Engineer: Which surface of the target, an organic solvent tolerance-like N-terminal domain-containing protein, does this nanobody cover?

Analyst: Its first strand and the neighbouring sheet face. All structures and effects here are computed predictions, and none is confirmed by experiment.

Engineer: The target is MDRLYIHSDNLVIDQTKNQACFTGEVILWFDDMMVKTTNLEIFYKTVDNKKTIDYISIPSRLIAKRSNGQELLTATSAKYFVERKELVLLGDVIVQNKDGIIKTDKLVYYTELNNIDYSKSKN

The starting nanobody, numbered sequentially, is QVQLVESGGGLVQAGDSLRLSCAASGRTSSIFVMAWFRQAPGKEREFVAAINTVSGSTYYADSVRGRFTISKDNAKNTVNLRMNSLKSEDTAIYYCAASLVLVSGMSALLFFVDYWGQGTQVTVSS

The two are predicted to dock like this:
Amino acid sequence: MDRLYIHSDNLVIDQTKNQACFTGEVILWFDDMMVKTTNLEIFYKTVDNKKTIDYISIPSRLIAKRSNGQELLTATSAKYFVERKELVLLGDVIVQNKDGIIKTDKLVYYTELNNIDYSKSKN
Amino acid sequence: QVQLVESGGGLVQAGDSLRLSCAASGRTSSIFVMAWFRQAPGKEREFVAAINTVSGSTYYADSVRGRFTISKDNAKNTVNLRMNSLKSEDTAIYYCAASLVLVSGMSALLFFVDYWGQGTQVTVSS
């Protein structure tokens, strides 16, 4: 997983649940994407004695943009499962880019499948 | 994987200066924050200083502000902590840390640390 930048009004850490909860004017920068929402949660797990992110949950309405401004995404909620590379978007999902607009109630997206160029380095 | 190796610790007198170095190796391009923490006997590990590896912005605990300087050498992939006007309260094991996650203002950085060094002892005698 690439680096994350998170801004919020409030942050609460729950050590026993291995989670961080961000509330109020939440902005997440991830790769070439900026996400705005009001609630964001990061859940960690331990793998081989190393703390690693399990999934990121956005239980509130979100707006996401790519840094180049060419793709806009909105949904009522989202979860990103890091190991499965699975992004689940729920509720009034709108994806808008140069090719058009997609509207659906649920969208499941696999970042590894979009990373076909990653498999080229095997040769 | 990232590996962090600290150096430069030792025994010094109050008022002295000391320079710690942290060498990072492995997949270092994903690191957003390099930081120093310290742990005195019987105390919790505490934040000392951090640097944003992208912007170069620096952050300091109030107890060290004005005395310590964190800097990054991009060519050597190292982070340094220059410690001036050392006090007996600065006695601790100093740990280099790296994080893939940056929270604005460096809030709760300890929780977000992904990689730790083994630590280097700094002892300040009065």

In CDR1, S30 grazes target R3. What does S30T do?

Analyst: It ranks worse. Threonine only brushes target M1, D2 and R3, which does not explain the drop.

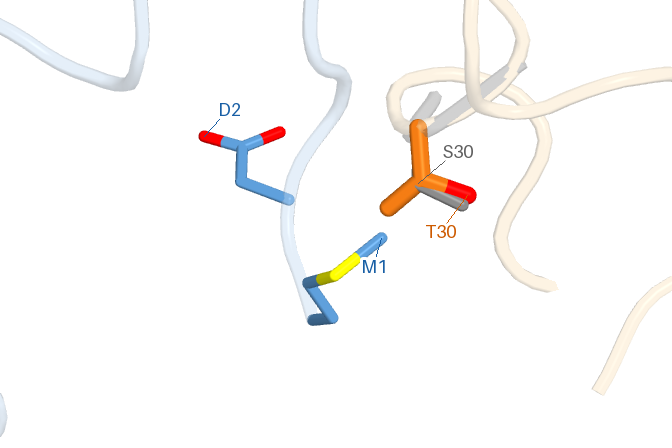
S30T near target M1 and D2, with the old side chain gray, the new orange and the target blue. Here and below, any dashes link polar atoms that lie close in one sampled model; the text goes by what most predictions agree on, which may be fewer bonds.

Engineer: Next is L102A/G105E/D114Q, in CDR3. L102 pairs its backbone with target L4 and I6 and leans on Y5, G105 has no steady partner, and D114 skims target K50 and K51.

Analyst: Predicted affinity is far lower. A102 keeps those contacts, while E105 and Q114 find no firm grip. Binder S104 loses its backbone bond to target I6 and binder F112 leaves target I13, so the loop probably sits less snugly.

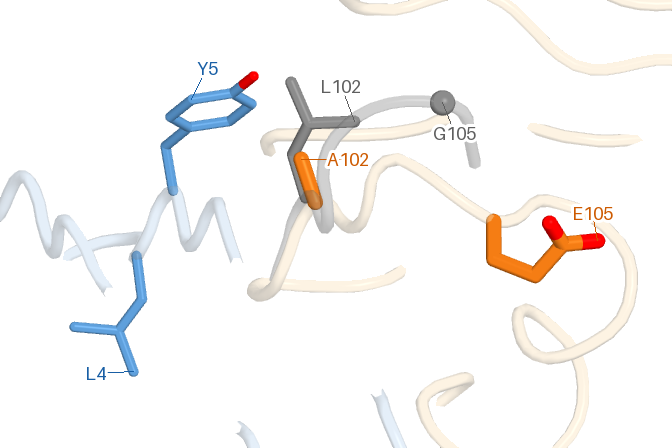
L102A/G105E with target L4 and Y5.

Engineer: And A108M, where CDR3 rests on target I13?

Analyst: It is predicted to destabilize the complex greatly, leaving no reliable pose. There may be too little room for methionine.

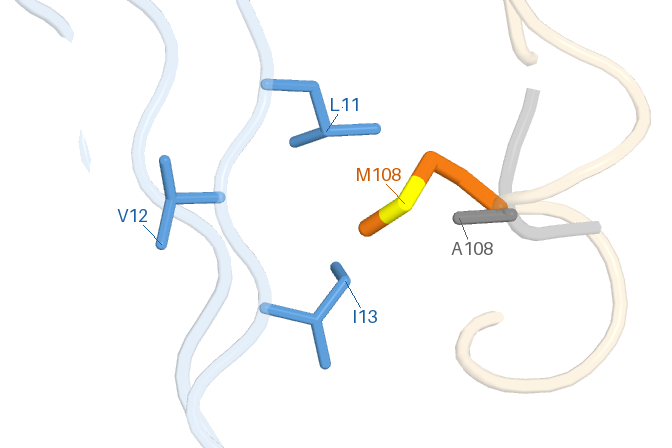
A108M overlaid on the earlier pose, with target L11, V12 and I13.

Engineer: Y115, ending CDR3, lies against target K50. What about Y115N?

Analyst: Predicted binding is improved, making this the best design so far. Asparagine hydrogen-bonds to K50, and binder L100 now packs against target L4. A small polar group may suit the lysine better than a ring.

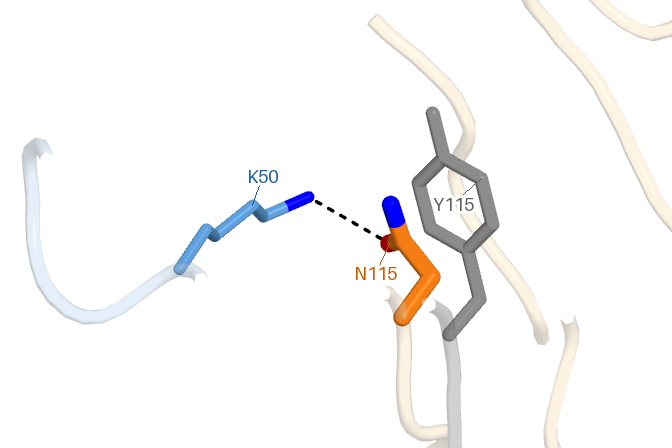
Y115N with target K50.

Engineer: On that background comes S104L/F111L/F112W. S104 bonds to the target's I6 backbone. F111 fits among target I13, N18, Q19, A20, Y44 and K51, and F112 covers target L11, I13, A20, F22 and Y44.

Analyst: The mutant ranks far worse and has no dependable pose. Resizing both rings could spoil their fit on this largely hydrophobic face, though S104L may contribute.

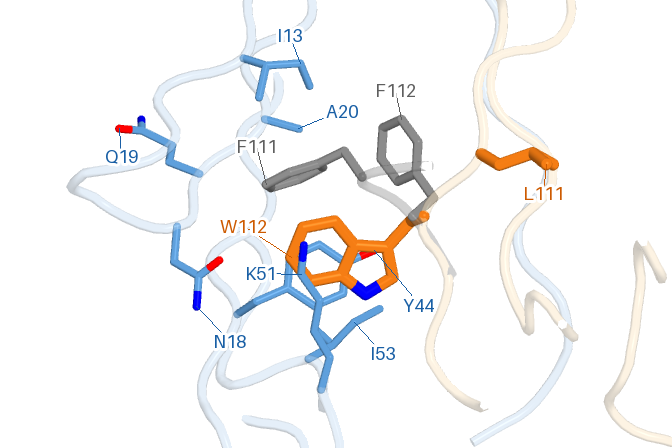
F111L/F112W overlaid on the earlier pose, with target I13, A20 and Y44.

Engineer: Consider S30D/F32N/F111V. S30 brushes target M1 and R3, F32 in CDR1 covers target R3, L4 and Y5, and F111 fills its patch.

Analyst: Predicted binding is sharply reduced. The pose changes: D30 and N32 lack steady contacts, and V111 takes over the pairing with target L4 and I6. The ring at 111 may help hold the loop in register.

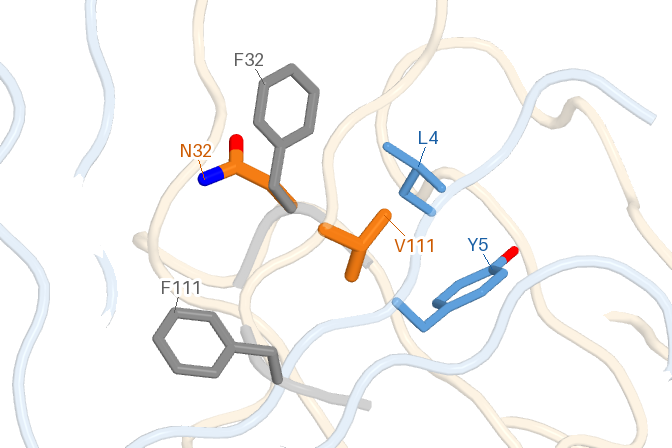
F32N/F111V with target L4 and Y5, the old binder overlaid on the new pose.

Engineer: How about F32A/V103S/A108G? F32 meets target R3 through Y5, while in CDR3, V103 touches target F22 and A108 target I13.

Analyst: Together they are predicted to diminish binding severely, and no convincing pose emerges. Trimming so much nonpolar surface at once is a plausible cause, but no single change can be blamed.

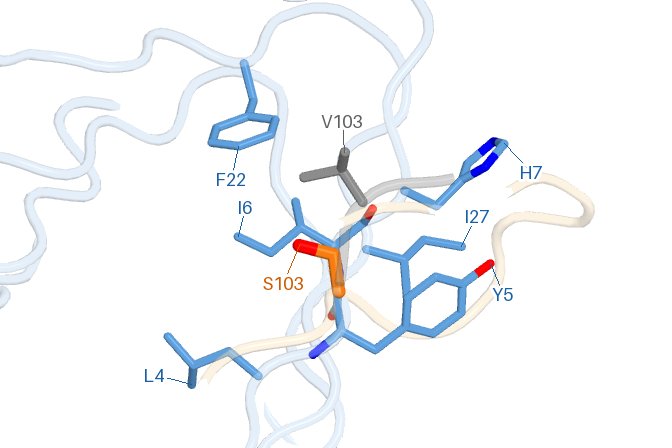
V103S overlaid on the earlier pose, with target I6, F22 and I27.

Engineer: Take T53D/L100D/L102G. T53, in CDR2, skims target R3. Both leucines pair with the target's first strand, L100 also packing against L4 and L102 against Y5.

Analyst: Predicted affinity is lower. D53 forms a salt bridge with R3 and the strand pairing survives, but the leucines' packing disappears, as does binder S29's backbone bond to R3. The charge pair apparently cannot repay those losses.

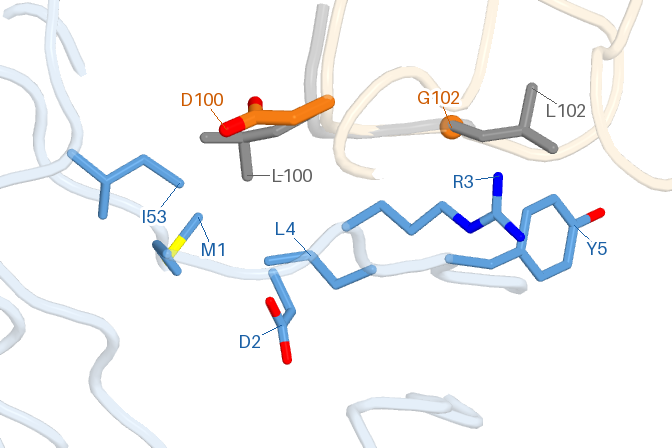
L100D/L102G with target R3, L4 and Y5.

Engineer: In CDR3, V101 nestles against target L4. How does V101E fare?

Analyst: It ranks far worse, with no trustworthy pose. Burying a carboxylate beside leucine probably costs too much lost hydration.

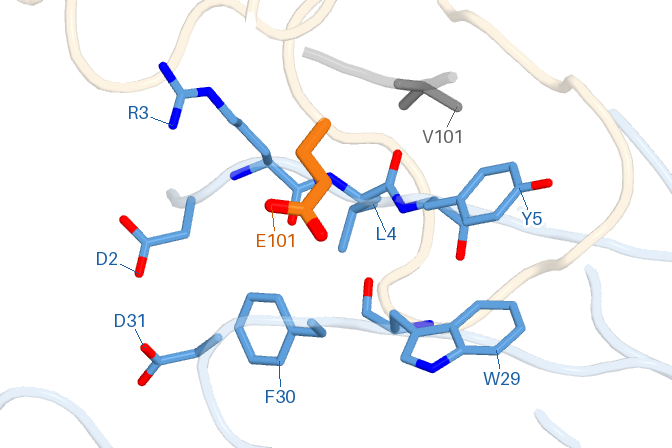
V101E overlaid on the earlier pose, with target L4, W29 and F30.

Engineer: Now S30E/S104N/V113I. S30 grazes target M1 and R3, S104 pairs with target I6, and V113 in CDR3 brushes target K51.

Analyst: This is predicted to boost binding and becomes the best design so far. E30 touches target M1 and bonds to its backbone. N104 keeps the I6 pairing, packs against target Y5 and H7, and bonds to the S8 backbone, while I113 stays peripheral. Added hydrogen bonds along the strand may help, though the credit is shared.

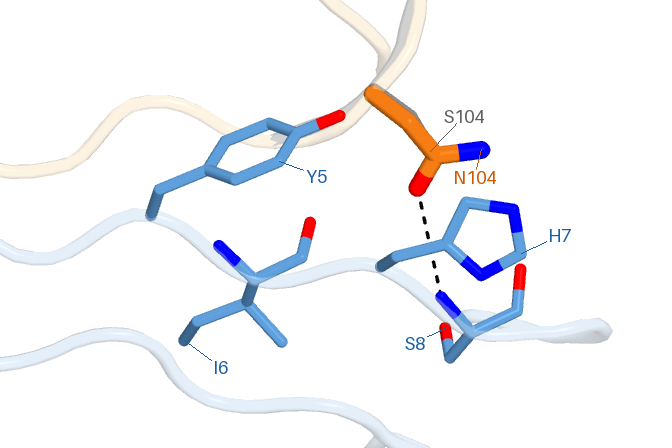
S104N with target Y5, I6, H7 and S8.

Engineer: From there, what of L100Q/N104V/I113D? L100 now lies on target M1 and R3 while pairing with L4, N104 has those new contacts, and I113 skims target K51.

Analyst: Predicted affinity falls steeply, and the pose is unresolved. Valine cannot make asparagine's side-chain bond and glutamine is less hydrophobic than leucine, so either might matter, as might the added charge.

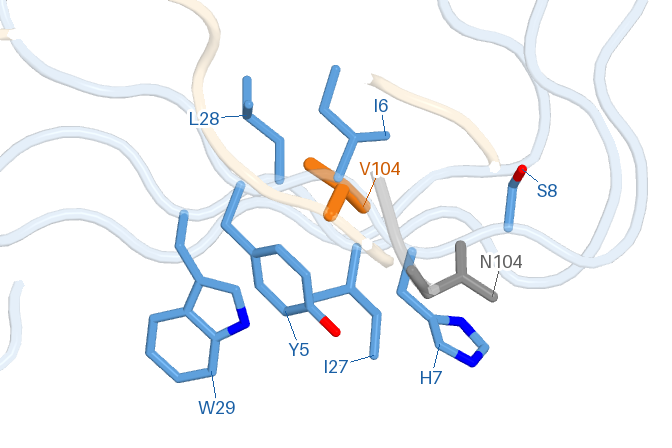
N104V overlaid on the earlier pose, with target H7, S8 and I27.

Engineer: Then L102F/F112V/D114N. L102 runs along target L4 to I6, F112 covers the patch around target F22, and D114 grazes target K50 and K51.

Analyst: The set is predicted to destabilize the complex badly, with no credible pose. Phenylalanine might crowd the strand, or valine leave the patch underfilled.

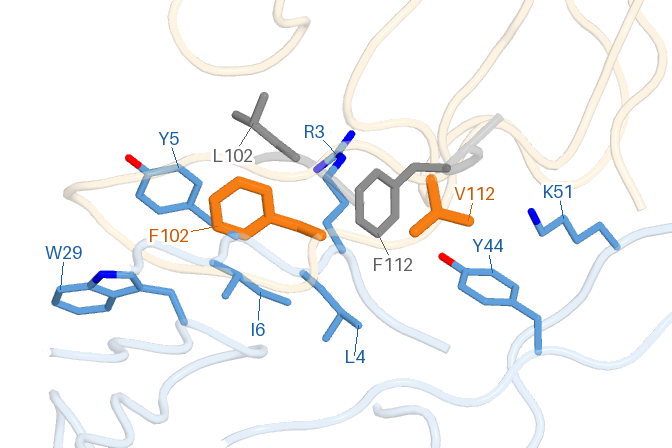
L102F/F112V overlaid on the earlier pose, with target L4, Y5 and Y44.

Engineer: What about E30S/F32A/G105F? E30 holds target M1, F32 covers target R3 to Y5, and G105 still has no steady partner.

Analyst: It ranks better and is now the best design so far. S30 lets go of M1, A32 keeps touching R3 and Y5 and gains a backbone bond to Y5, and F105 spreads over target S8, N10 and L11. Binder N104 also bonds to target H7, though binder A108 and F112 leave target I13. The new ring plausibly extends the interface. F32A also appeared in a much poorer mutant, so its effect may depend on its companions.

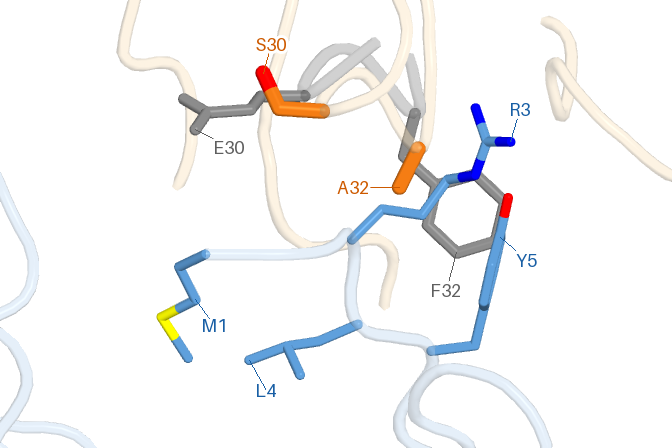
E30S/F32A with target M1, R3, L4 and Y5.

Engineer: V101 now reaches target L4 and I42. And V101L?

Analyst: Predicted binding is essentially unchanged, so valine stays. Leucine contacts target L4, Y5 and I6 instead. Given the glutamate result, hydrophobic character seems more important here than exact shape.

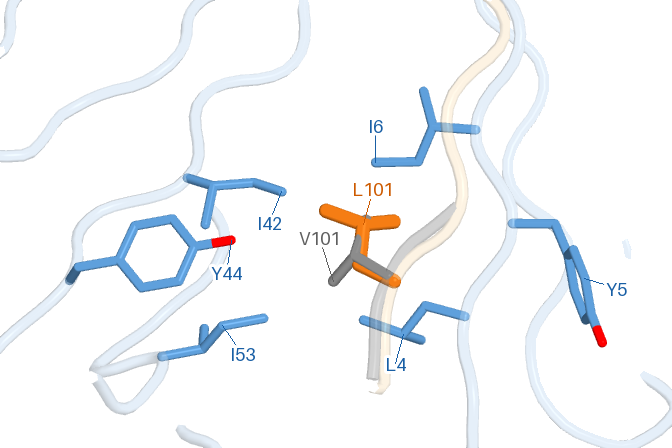
V101L with target L4, Y5, I6 and I42.

Engineer: D114 only brushes target K50 and K51. What does D114T do?

Analyst: It ranks about the same and is not kept. Threonine rests against K51, suggesting that a negative charge is dispensable at this edge.

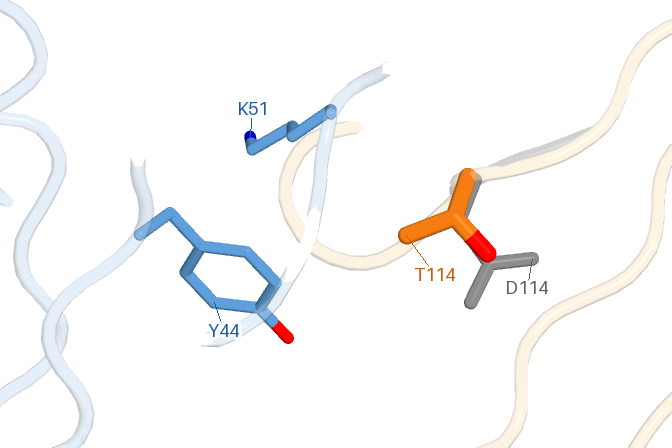
D114T with target Y44 and K51.

Engineer: Next, R27Y/I31V/F111V. In CDR1, R27 skims target M1 and I31's backbone bonds to target R3. F111 occupies its usual patch.

Analyst: Predicted binding is reduced. Y27 has no steady contact and V31 keeps its bond. V111 retains target I13 and the backbone bond to K51, but no longer packs against N18, Q19, A20, Y44 or K51. Valine is probably too small for this site.

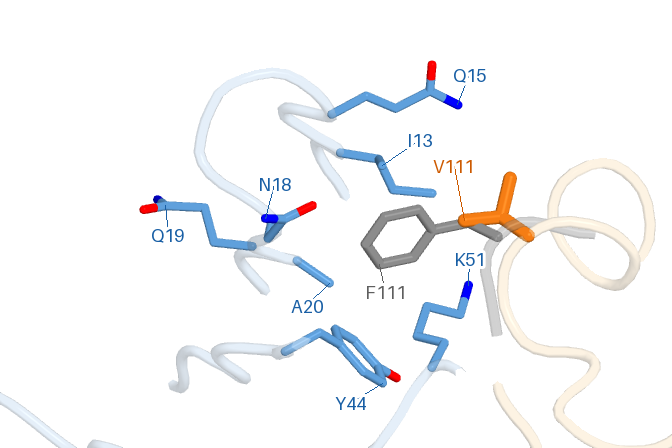
F111V with target I13, N18, Q19, A20, Y44 and K51.

Engineer: How does S29M/A32I/N115Y compare? S29 in CDR1 bonds through its backbone to target R3, A32 touches target R3 and Y5, and N115 now merely grazes target K50.

Analyst: Its predicted affinity is lower. M29 keeps its bond, I32 loses the backbone bond to Y5, and Y115 lies against K50 again. Bulk at 32 may hinder close approach, and restoring tyrosine reverses an earlier gain.

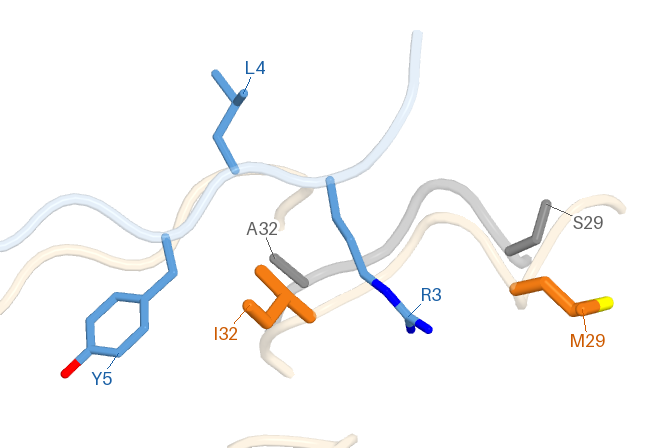
S29M/A32I with target R3, L4 and Y5.

Engineer: And F105M/F112Y/D114N? F105 covers target S8, N10 and L11, F112 sits on target L11, A20, F22 and Y44, and D114 skims the target lysines.

Analyst: They are predicted to diminish binding greatly. M105 loses S8, Y112 keeps the same neighbours, N114 stays marginal, and binder F111 slips off target N18 and Q19. A hydroxyl in the hydrophobic patch could be costly, but the cause is not isolated.

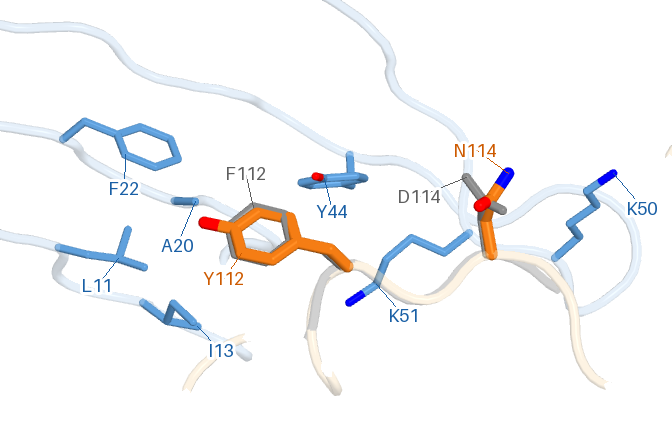
F112Y/D114N with target L11, A20, F22, Y44, K50 and K51.

Engineer: Which design is best overall?

Analyst: The one carrying F32A/S104N/G105F/V113I/Y115N, which ranks far better than the start and has a confidently predicted interface: QVQLVESGGGLVQAGDSLRLSCAASGRTSSIAVMAWFRQAPGKEREFVAAINTVSGSTYYADSVRGRFTISKDNAKNTVNLRMNSLKSEDTAIYYCAASLVLVNFMSALLFFIDNWGQGTQVTVSS

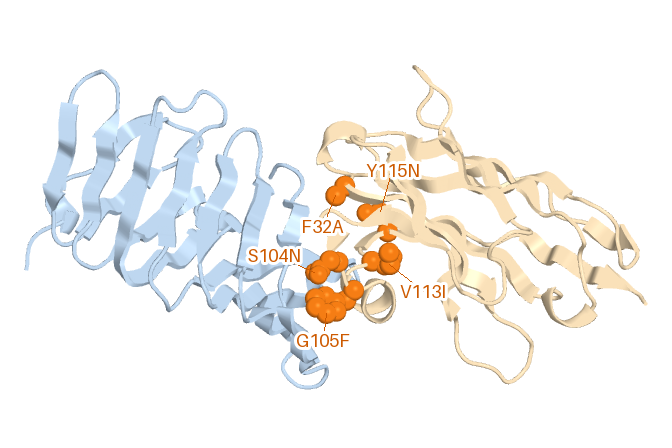
The final complex, target pale blue and binder pale orange, with side chains differing from the start as orange spheres.

Engineer: So what does this target want from a binder?

Analyst: The predictions favor a CDR3 that pairs with target L4 and I6 through the backbones of binder 100, 102 and 104, while CDR1 holds target R3 and Y5. They favor hydrophobic side chains at binder 100 to 103, and phenylalanines at 111 and 112 over the face around target A20 and Y44. Asparagine at 115 helps on its own, whereas alanine at 32, asparagine at 104 and phenylalanine at 105 are supported only in combinations. They disfavor glutamate at 101, methionine at 108 and threonine at 30, and every mutant that replaces F111 or F112 ranks worse.